# Reading an Antibody Interface on a Cupin 2 Barrel Protein

The target is a Cupin 2 conserved barrel domain protein from Pseudomonadota.

Target sequence: MHRDEFLAALSSEGFNEVVTVTREPNVALDLHAHPFEAKALILEGNLTIRTGRTDDDARTYSAGDVFHLAANIEHSEQYGPEGVSYLVGRK

Starting antibody Fv, the first template: VH: EVQLVESGGGLVQPGGSLRLSCAASGLTISRRIMSWVRQAPGKGLEWVSVFYPGDETYNADSVKGRFTISRDNSKNTLYLQMNSLRAEDTAVYYCAREPLVSGEDVWGQGTTVTVSS VL: DIQMTQSPSSLSASVGDRVTITCRASQSIYDNLNWYQQKPGKAPKLLIYAADKLKSGVPSRFSGSGSGTDFTLTISSLQPEDFAIYYCQEDDYTSDVLTFGPGTKVDIK

In silico complex, binder last:
Amino acid sequence: MHRDEFLAALSSEGFNEVVTVTREPNVALDLHAHPFEAKALILEGNLTIRTGRTDDDARTYSAGDVFHLAANIEHSEQYGPEGVSYLVGRK
Amino acid sequence: EVQLVESGGGLVQPGGSLRLSCAASGLTISRRIMSWVRQAPGKGLEWVSVFYPGDETYNADSVKGRFTISRDNSKNTLYLQMNSLRAEDTAVYYCAREPLVSGEDVWGQGTTVTVSS
Amino acid sequence: DIQMTQSPSSLSASVGDRVTITCRASQSIYDNLNWYQQKPGKAPKLLIYAADKLKSGVPSRFSGSGSGTDFTLTISSLQPEDFAIYYCQEDDYTSDVLTFGPGTKVDIK
Repeated sequence: MHRDEFLAALSSEGFNEVVTVTREPNVALDLHAHPFEAKALILEGNLTIRTGRTDDDARTYSAGDVFHLAANIEHSEQYGPEGVSYLVGRK
Repeated sequence: EVQLVESGGGLVQPGGSLRLSCAASGLTISRRIMSWVRQAPGKGLEWVSVFYPGDETYNADSVKGRFTISRDNSKNTLYLQMNSLRAEDTAVYYCAREPLVSGEDVWGQGTTVTVSS
Repeated sequence: DIQMTQSPSSLSASVGDRVTITCRASQSIYDNLNWYQQKPGKAPKLLIYAADKLKSGVPSRFSGSGSGTDFTLTISSLQPEDFAIYYCQEDDYTSDVLTFGPGTKVDIK
């Protein structure tokens, strides 16, 4: 998905806060949750998300991929060897 | 070691065209957010254009419609096609990889474009 | 487009002085701000990324702070090699542009 297309979709879906996130290579965030729904487009690098709902539910997202997390879903994050930059809408 | 080497600068008449090249080694251009940045003599840095890994491109308003950023992945090379050149386009042009959170930026040495009659 | 301003445009300081340079964005860019140092005839060199994170190999006398619209670069004890022009740049990818500030020149007094 292209950046402009994604930003337009977020606006139409009521995501009022959009943030650029850039993360260091090979770093991980331990299991956590946040009280907002998140929808993100990967711009550069890759990110692997593991949800707390299934032990083997891990997915890797790279440039052009979109991921979506409901509010309060427990997950962990692993950043790839080139790091990751992404746009995230929160609501 | 990561290197970016710009070329293609020179003296050109107003209304003319040039194509700048940026050859990369030690980094894969197609996987990075890549920019052209220019600096006019005695002036500050001005962002010119960006190329995203998803093949999207954006230009500064000052060059929109005249400049086109592109890349050739087989040559690992970024380009800036500059058309309808004006005296105010006179600058050193840098090719740069945008920094990640780890703070790794890479800049070339720059190539000089002079637009003069 | 995001507009970036810097203050002061220039300053004179002595070796050992504490130097503070500010940068302001026309809208919130959260922590998506970089600081560069540039010496004559050289490409810019990254000092600080993500507003407050020191690039590897940069002396600890450099520090960054701020978020949202107001940002500060501090040099805690100015050294002879720190006389240069300092630029802020936003890298907020919600914007089509990646704007540089106009620069702050730091001269020896």

Every structure and binding outcome here is computed, not measured: these are a structure prediction model's expectations, and real binding may differ. Binder residues carry H: (heavy) or L: (light), numbered sequentially along each chain; residues without a prefix are the target's.

## 1. H:G54N

H:G54 sits in CDR-H2 and makes only marginal contact with the target's H2. The substitution gives this position a polar side chain.

Which direction does binding move with H:G54N?

Prediction: Nowhere; it stays about flat, and the template is unchanged.

In the model, H:N54 hydrogen-bonds to the backbone of M1. Nearby, H:L100 now reaches S85 and H:V101 reaches E44, while L:N32 loses its packing on T20. The new bond probably adds little at this edge of the interface.

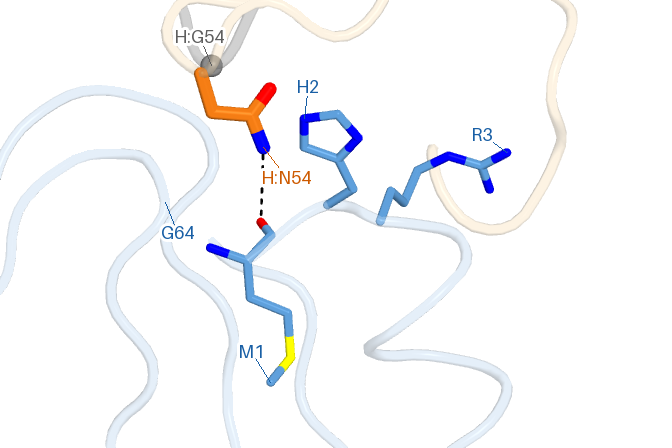
H:G54N near target residues M1, H2, R3 and G64, with the old side chain in gray, the new one in orange and the target in blue. Here and below, any dashes link polar atoms that lie close in one sampled model; the text goes by what most predictions agree on, which may be fewer bonds.

## 2. H:E56Q

H:E56, also in CDR-H2, packs against H2 and R3 and hydrogen-bonds to the backbone of R3 and D4. Its negative charge also lies near that of D4. Glutamine is close to glutamate in size but carries no charge.

Describe how the H:E56Q variant binds the target compared with the template.

Prediction: It binds far more weakly, so the template stays.

The model finds no placement for H:Q56 that it trusts, so there are no new contacts to read. With size nearly constant, the lost negative charge beside R3 is the likely problem.

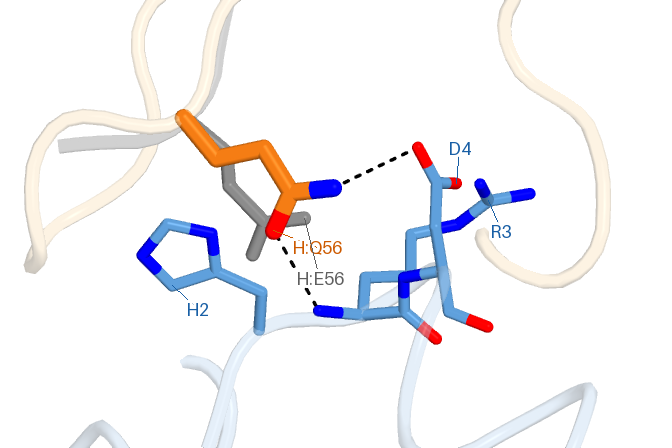
H:E56Q near target residues H2, R3 and D4.

## 3. L:D96Y

L:D96 lies in CDR-L3, where it forms a salt bridge with R3 while sitting close to the like-charged D4. Tyrosine replaces the small acid with a large, neutral ring.

True or false: L:D96Y would cost the binder some of its binding to the target.

Prediction: True; a large loss is expected, and the template is kept.

L:Y96 has no reliable modelled position. Tyrosine cannot supply the negative charge that pairs with R3, which probably explains much of the loss.

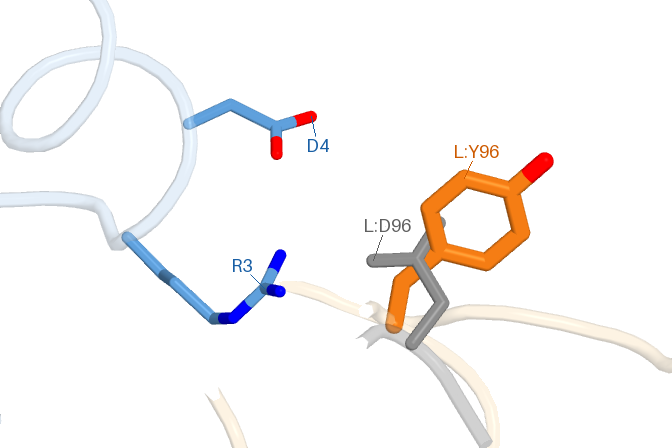
L:D96Y near target residues R3 and D4.

## 4. H:S102N, L:N32Y and L:Y49D

This candidate carries three substitutions. H:S102 in CDR-H3 packs on P25. L:N32 in CDR-L1 packs on T20 and hydrogen-bonds to its backbone. L:Y49, a framework residue, hydrogen-bonds to E24.

Were the binder to carry H:S102N, L:N32Y and L:Y49D, how would it fare against the target relative to the template?

Prediction: Likely far worse, so the template is not replaced.

None of the three new residues is placed with confidence, and the trial cannot divide the blame among them. One plausible contributor is L:D49, which brings a negative charge to a spot facing the acidic E24.

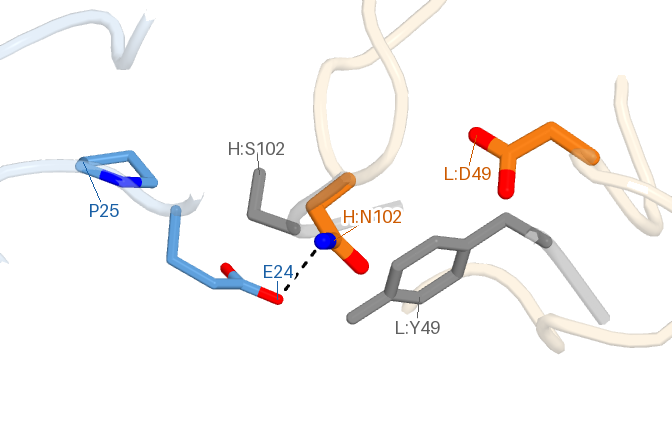
H:S102N and L:Y49D near target residues E24 and P25.

## 5. H:P53W, H:Y58D and L:Y93T

H:P53 packs on L43 and E44. H:Y58 hydrogen-bonds to R3 and D4 and packs on R3. In CDR-L3, L:Y93 packs on T20 and L43, while its backbone hydrogen-bonds to R3 and T20.

Might the variant with H:P53W, H:Y58D and L:Y93T be expected to bind the target more poorly?

Prediction: Yes, much poorer binding is expected; the template carries on.

The model is unsure where any of the new side chains goes. Threonine is smaller than tyrosine and has no ring to set against T20 and L43, so L:Y93T may contribute, but the three effects are not separated.

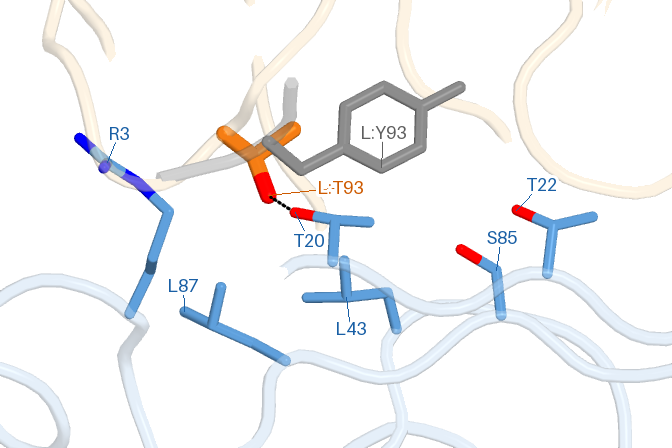
L:Y93T near target residues R3, T20, T22, L43, S85 and L87.

## 6. H:I33V, L:N32D and L:Y93L

H:I33 in CDR-H1 packs on E44 and makes a backbone hydrogen bond to it. L:N32 and L:Y93 have the roles already described, both meeting T20. Here valine trims H:33, aspartate adds charge at L:32, and leucine replaces the ring at L:93.

If H:I33V, L:N32D and L:Y93L were the only differences from the template, would binding remain the same?

Prediction: No, it would decrease sharply. The template remains as it was.

Again, no new residue has a dependable pose. Leucine is nonpolar but not aromatic, so losing the ring at L:93 is a possible factor; the trio does not isolate it.

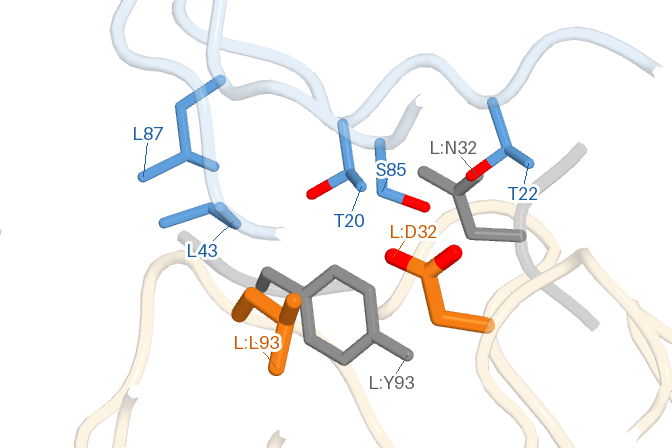
L:Y93L and L:N32D near target residues T20, T22, L43, S85 and L87.

## 7. L:D96E

This candidate returns to L:D96, the partner of R3. Glutamate keeps the negative charge and lengthens the side chain.

Which direction does binding move with L:D96E?

Prediction: Nowhere to speak of; it stays about level, and the template is retained.

The salt bridge with R3 is no longer listed, and L:E96 still sits near the like charge of D4. Keeping an acid in R3's neighborhood may be enough to hold binding steady, even without a clearly formed salt bridge.

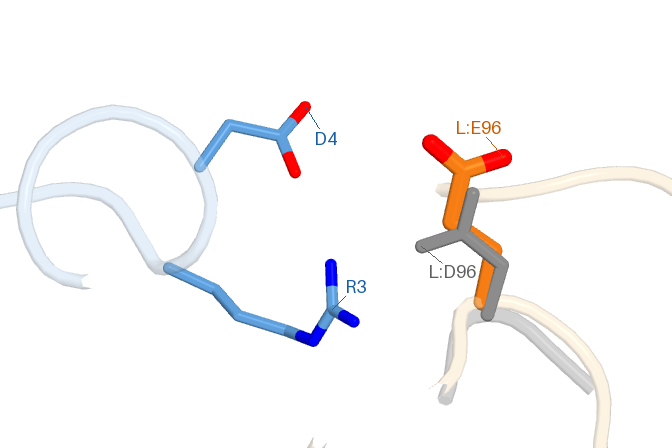
L:D96E near target residues R3 and D4.

## 8. L:N32G, L:D92H and L:S95P

All three substitutions are in the light chain. L:N32 contacts T20 through packing and a hydrogen bond to its backbone. L:D92 also hydrogen-bonds to T20, and L:S95 makes a backbone hydrogen bond to R3.

Describe how the variant with L:N32G, L:D92H and L:S95P binds the target compared with the template.

Prediction: It binds far more weakly, and the template holds its place.

The new residues cannot be located with any certainty. Glycine has no side chain to offer T20, which may account for part of the loss, though the other two changes could matter as much.

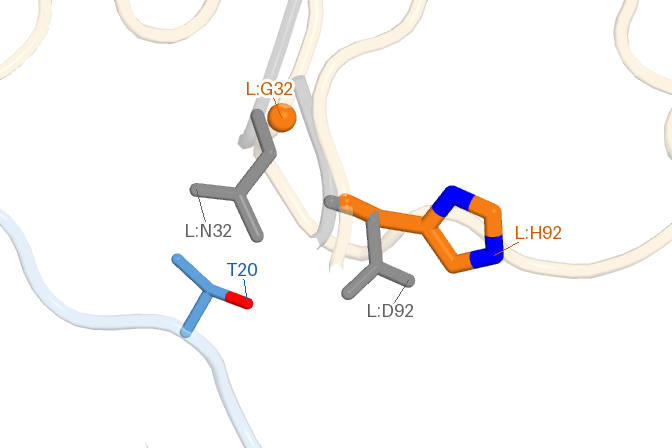
L:D92H and L:N32G near target residue T20, with the variant laid onto the earlier design's pose.

## 9. H:R31K, H:G54N and L:Y93F

H:R31 in CDR-H1 forms a salt bridge with E82. H:G54 scarcely meets H2, and L:Y93 packs on T20 and L43. This candidate keeps a positive charge at H:31, brings back the asparagine of trial 1, and removes only the hydroxyl at L:93.

True or false: H:R31K, H:G54N and L:Y93F together would cost the binder some of its binding to the target.

Prediction: False; it gains binding. This candidate becomes the new template.

H:K31 gives up the salt bridge and only grazes E44 and G45. H:N54 again bonds to the backbone of M1. L:F93 keeps every contact listed for tyrosine, which suggests that the hydroxyl is dispensable. H:G54N alone was flat, so the gain comes from another change or from the combination.

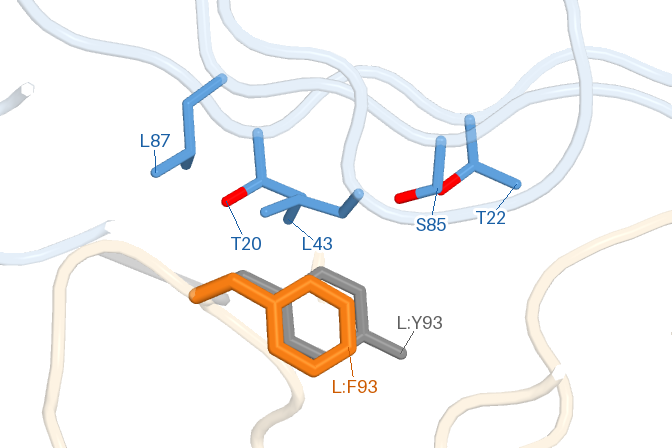
L:Y93F near target residues T20, T22, L43, S85 and L87.

## 10. H:Y52F, H:E56D and L:D91E

H:Y52 packs on L43. H:E56 reaches H2, R3 and D4, with its charge close to that of D4. L:D91 has only slight contact with T20. Two of these substitutions keep an acid, and the third keeps an aromatic ring.

Were the binder to carry H:Y52F, H:E56D and L:D91E, how would it fare against the target relative to the template?

Prediction: Likely far better. All three changes enter the template.

H:F52 still packs on L43, and L:E91 still touches T20 only lightly. H:D56 packs on H2, hydrogen-bonds to it, and bonds to the backbone of R3. Elsewhere, H:R97 gains a salt bridge with E44, H:V101 packs on S85, and L:S95 makes a backbone bond to R3. The shorter acid at H:56 may ease the repulsion from D4, which is no longer listed, but the three changes are not separated.

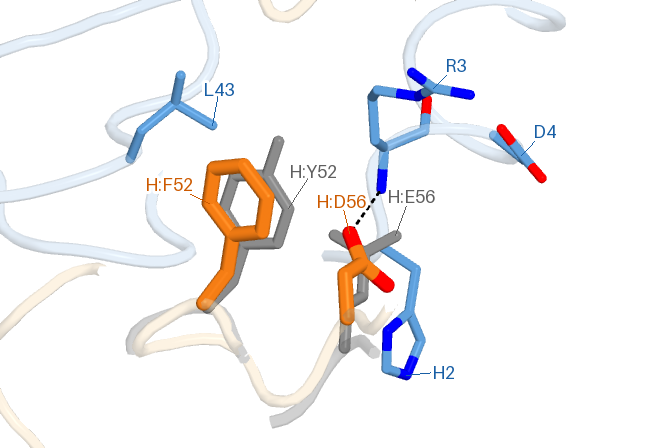
H:E56D and H:Y52F near target residues H2, R3, D4 and L43.

## 11. H:D56Q, H:V101F and L:S95R

H:D56 now holds H2 and the backbone of R3. H:V101 in CDR-H3 packs on G83, V84 and S85. L:S95 makes its backbone hydrogen bond to R3.

Might the variant with H:D56Q, H:V101F and L:S95R be expected to bind the target more poorly?

Prediction: Yes, far poorer binding is expected, and the template is left alone.

This time the model does place the new residues. H:F101 spreads over T22, E44, E82, G83, V84 and S85, H:Y58 gains contacts with D4, and L:R95 keeps the backbone bond. H:Q56 still meets H2 but loses the bond to R3's backbone, and H:R32 no longer packs on E82. More contacts do not mean better predicted binding here. The missing acid at H:56 is a likely contributor, as in trial 2.

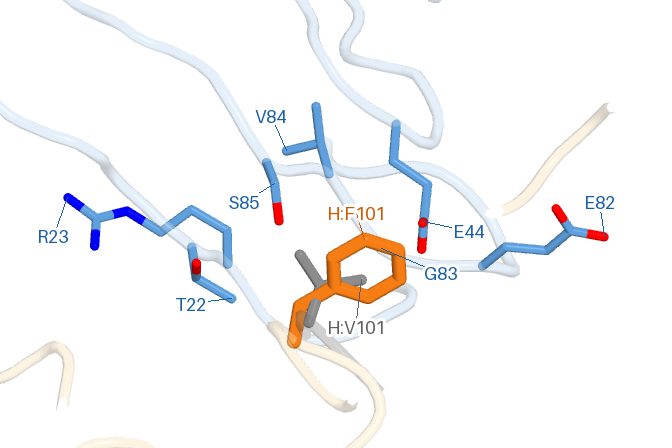
H:V101F near target residues T22, R23, E44, E82, G83, V84 and S85.

## 12. H:K31Q, H:R97M and L:F93W

H:K31 brushes E44, H:R97 forms a salt bridge with the same residue, and L:F93 packs on T20 and L43. The candidate removes both positive charges and enlarges the ring at L:93.

If H:K31Q, H:R97M and L:F93W were the only differences from the template, would binding remain the same?

Prediction: No, it would decrease by a wide margin; the template does not change.

No new side chain settles into a trustworthy position. Losing two positive charges near the acidic E44 is one reasonable explanation, but tryptophan's extra bulk could equally be at fault.

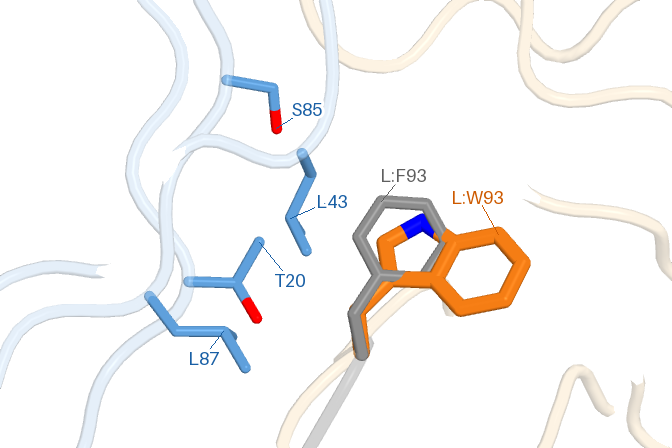
L:F93W near target residues T20, L43, S85 and L87, with the variant laid onto the earlier design's pose.

## 13. L:Y30R

L:Y30 in CDR-L1 hydrogen-bonds to E17 and packs on E17 and V19. Arginine offers a positive charge close to an acidic residue.

Which direction does binding move with L:Y30R?

Prediction: Downward, plainly though not drastically. The template stands.

L:R30 still packs on V19, but its contacts with E17 disappear and it lies near the target's own R90. Repulsion between these like charges probably hurts. H:V101 also shifts, trading V84 and S85 for R23.

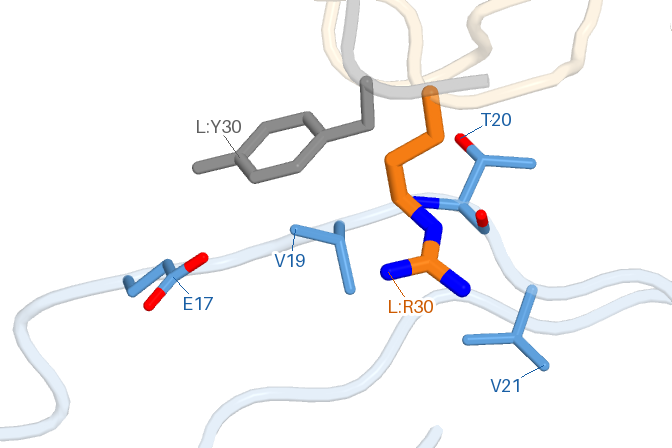
L:Y30R near target residues E17, V19, T20 and V21.

## 14. H:R32K

H:R32 in CDR-H1 forms salt bridges with both E44 and E82 and packs on E82. Lysine retains the positive charge.

Describe how the H:R32K variant binds the target compared with the template.

Prediction: It binds about as well as the template does, and so is not carried forward.

H:K32 keeps the salt bridge with E82 but loses the one with E44. A positive charge facing E82 seems to be enough here.

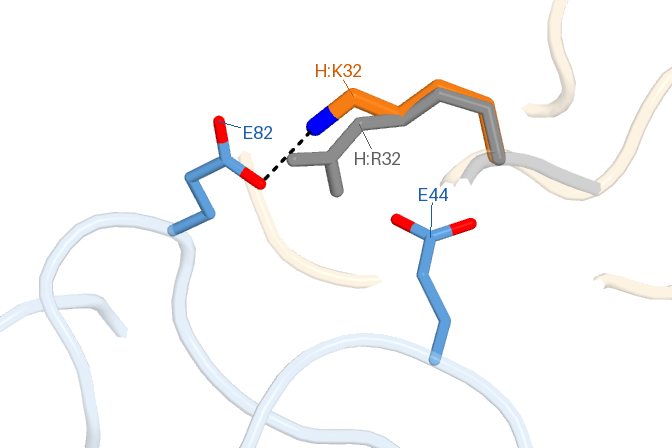
H:R32K near target residues E44 and E82.

## 15. H:V101P

H:V101 packs on G83, V84 and S85. Proline is also compact and nonpolar, but more rigid.

True or false: H:V101P would cost the binder some of its binding to the target.

Prediction: False; it gains binding, and proline joins the template.

H:P101 packs on T22, E44, G83 and V84, and H:S102 now packs on P25. In exchange, the salt bridge between H:R97 and E44 is lost. A small, nonpolar residue appears to suit this surface, although the mixed contact changes do not fully explain the gain.

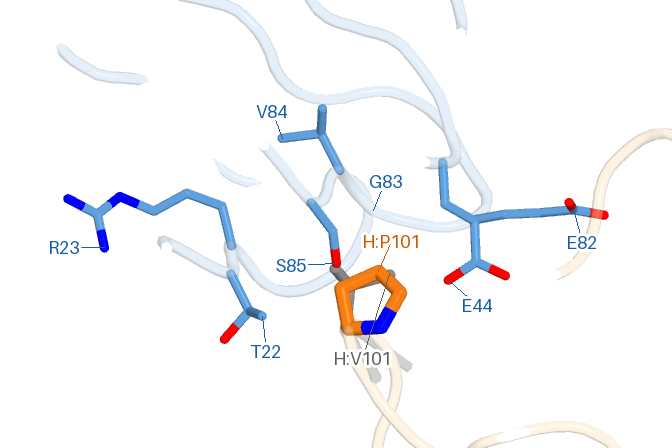
H:V101P near target residues T22, R23, E44, E82, G83, V84 and S85.

## 16. H:D56Y

H:D56 packs on and hydrogen-bonds to H2, and also bonds to the backbone of R3. Tyrosine is larger and uncharged.

Were the binder to carry H:D56Y, how would it fare against the target relative to the template?

Prediction: Likely far worse, leaving the template as it stands.

The model offers no firm position for H:Y56. As with glutamine, the loss of negative charge beside R3 is the likely reason, and here added bulk may compound it.

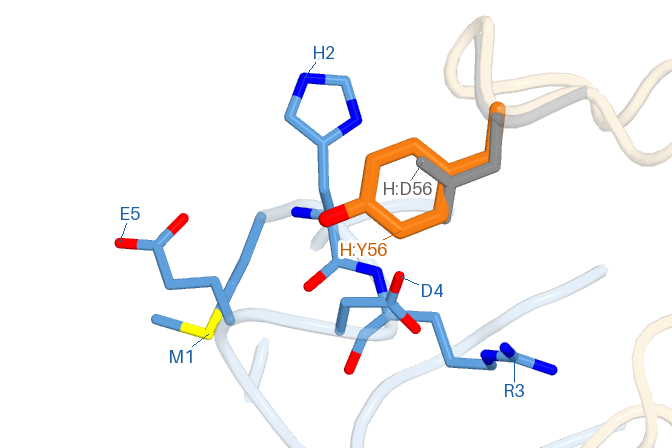
H:D56Y near target residues M1, H2, R3, D4 and E5, with the variant laid onto the earlier design's pose.

## The overall best

The candidate from trial 15 is the best of the series, predicted to bind far better than the starting antibody. It carries H:R31K, H:Y52F, H:G54N, H:E56D, H:V101P, L:D91E and L:Y93F.

Final sequence: VH: EVQLVESGGGLVQPGGSLRLSCAASGLTISKRIMSWVRQAPGKGLEWVSVFFPNDDTYNADSVKGRFTISRDNSKNTLYLQMNSLRAEDTAVYYCAREPLPSGEDVWGQGTTVTVSS VL: DIQMTQSPSSLSASVGDRVTITCRASQSIYDNLNWYQQKPGKAPKLLIYAADKLKSGVPSRFSGSGSGTDFTLTISSLQPEDFAIYYCQEEDFTSDVLTFGPGTKVDIK

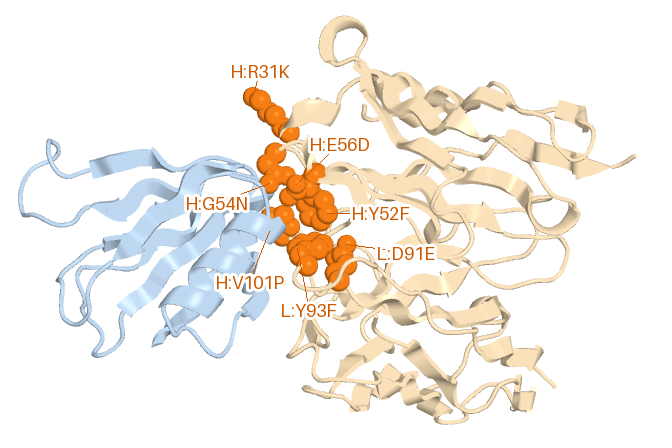
The whole final complex, with the target in pale blue, the binder in pale orange and the side chains that differ from the start as orange spheres.

## What this target wants from a binder

The predictions most clearly favor acids around the target's R3. At H:56, glutamine and tyrosine each fail alone, while aspartate arrives in a much-improved trio. At L:96, aspartate and glutamate perform alike, but tyrosine fails.

Around E44 and E82, the predictions favor a positive charge at H:32, where arginine and lysine are equivalent. H:31 may also prefer one, though it was only changed alongside other residues.

Against T20 and L43, L:93 seems to want a mid-sized aromatic ring. Phenylalanine appears in an improved trio; threonine, leucine and tryptophan appear only in failed ones. H:52 keeps its packing on L43 with either tyrosine or phenylalanine.

Proline is favored over valine at H:101, while phenylalanine, tested only in a trio, gains contacts without a gain in binding. Tyrosine at L:30 is better than arginine, which lies near R90. H:54 tolerates asparagine but gains little from it alone.

What to avoid, then, is neutralizing the acids near R3, placing positive charge near R90, and judging a substitution by its number of contacts alone.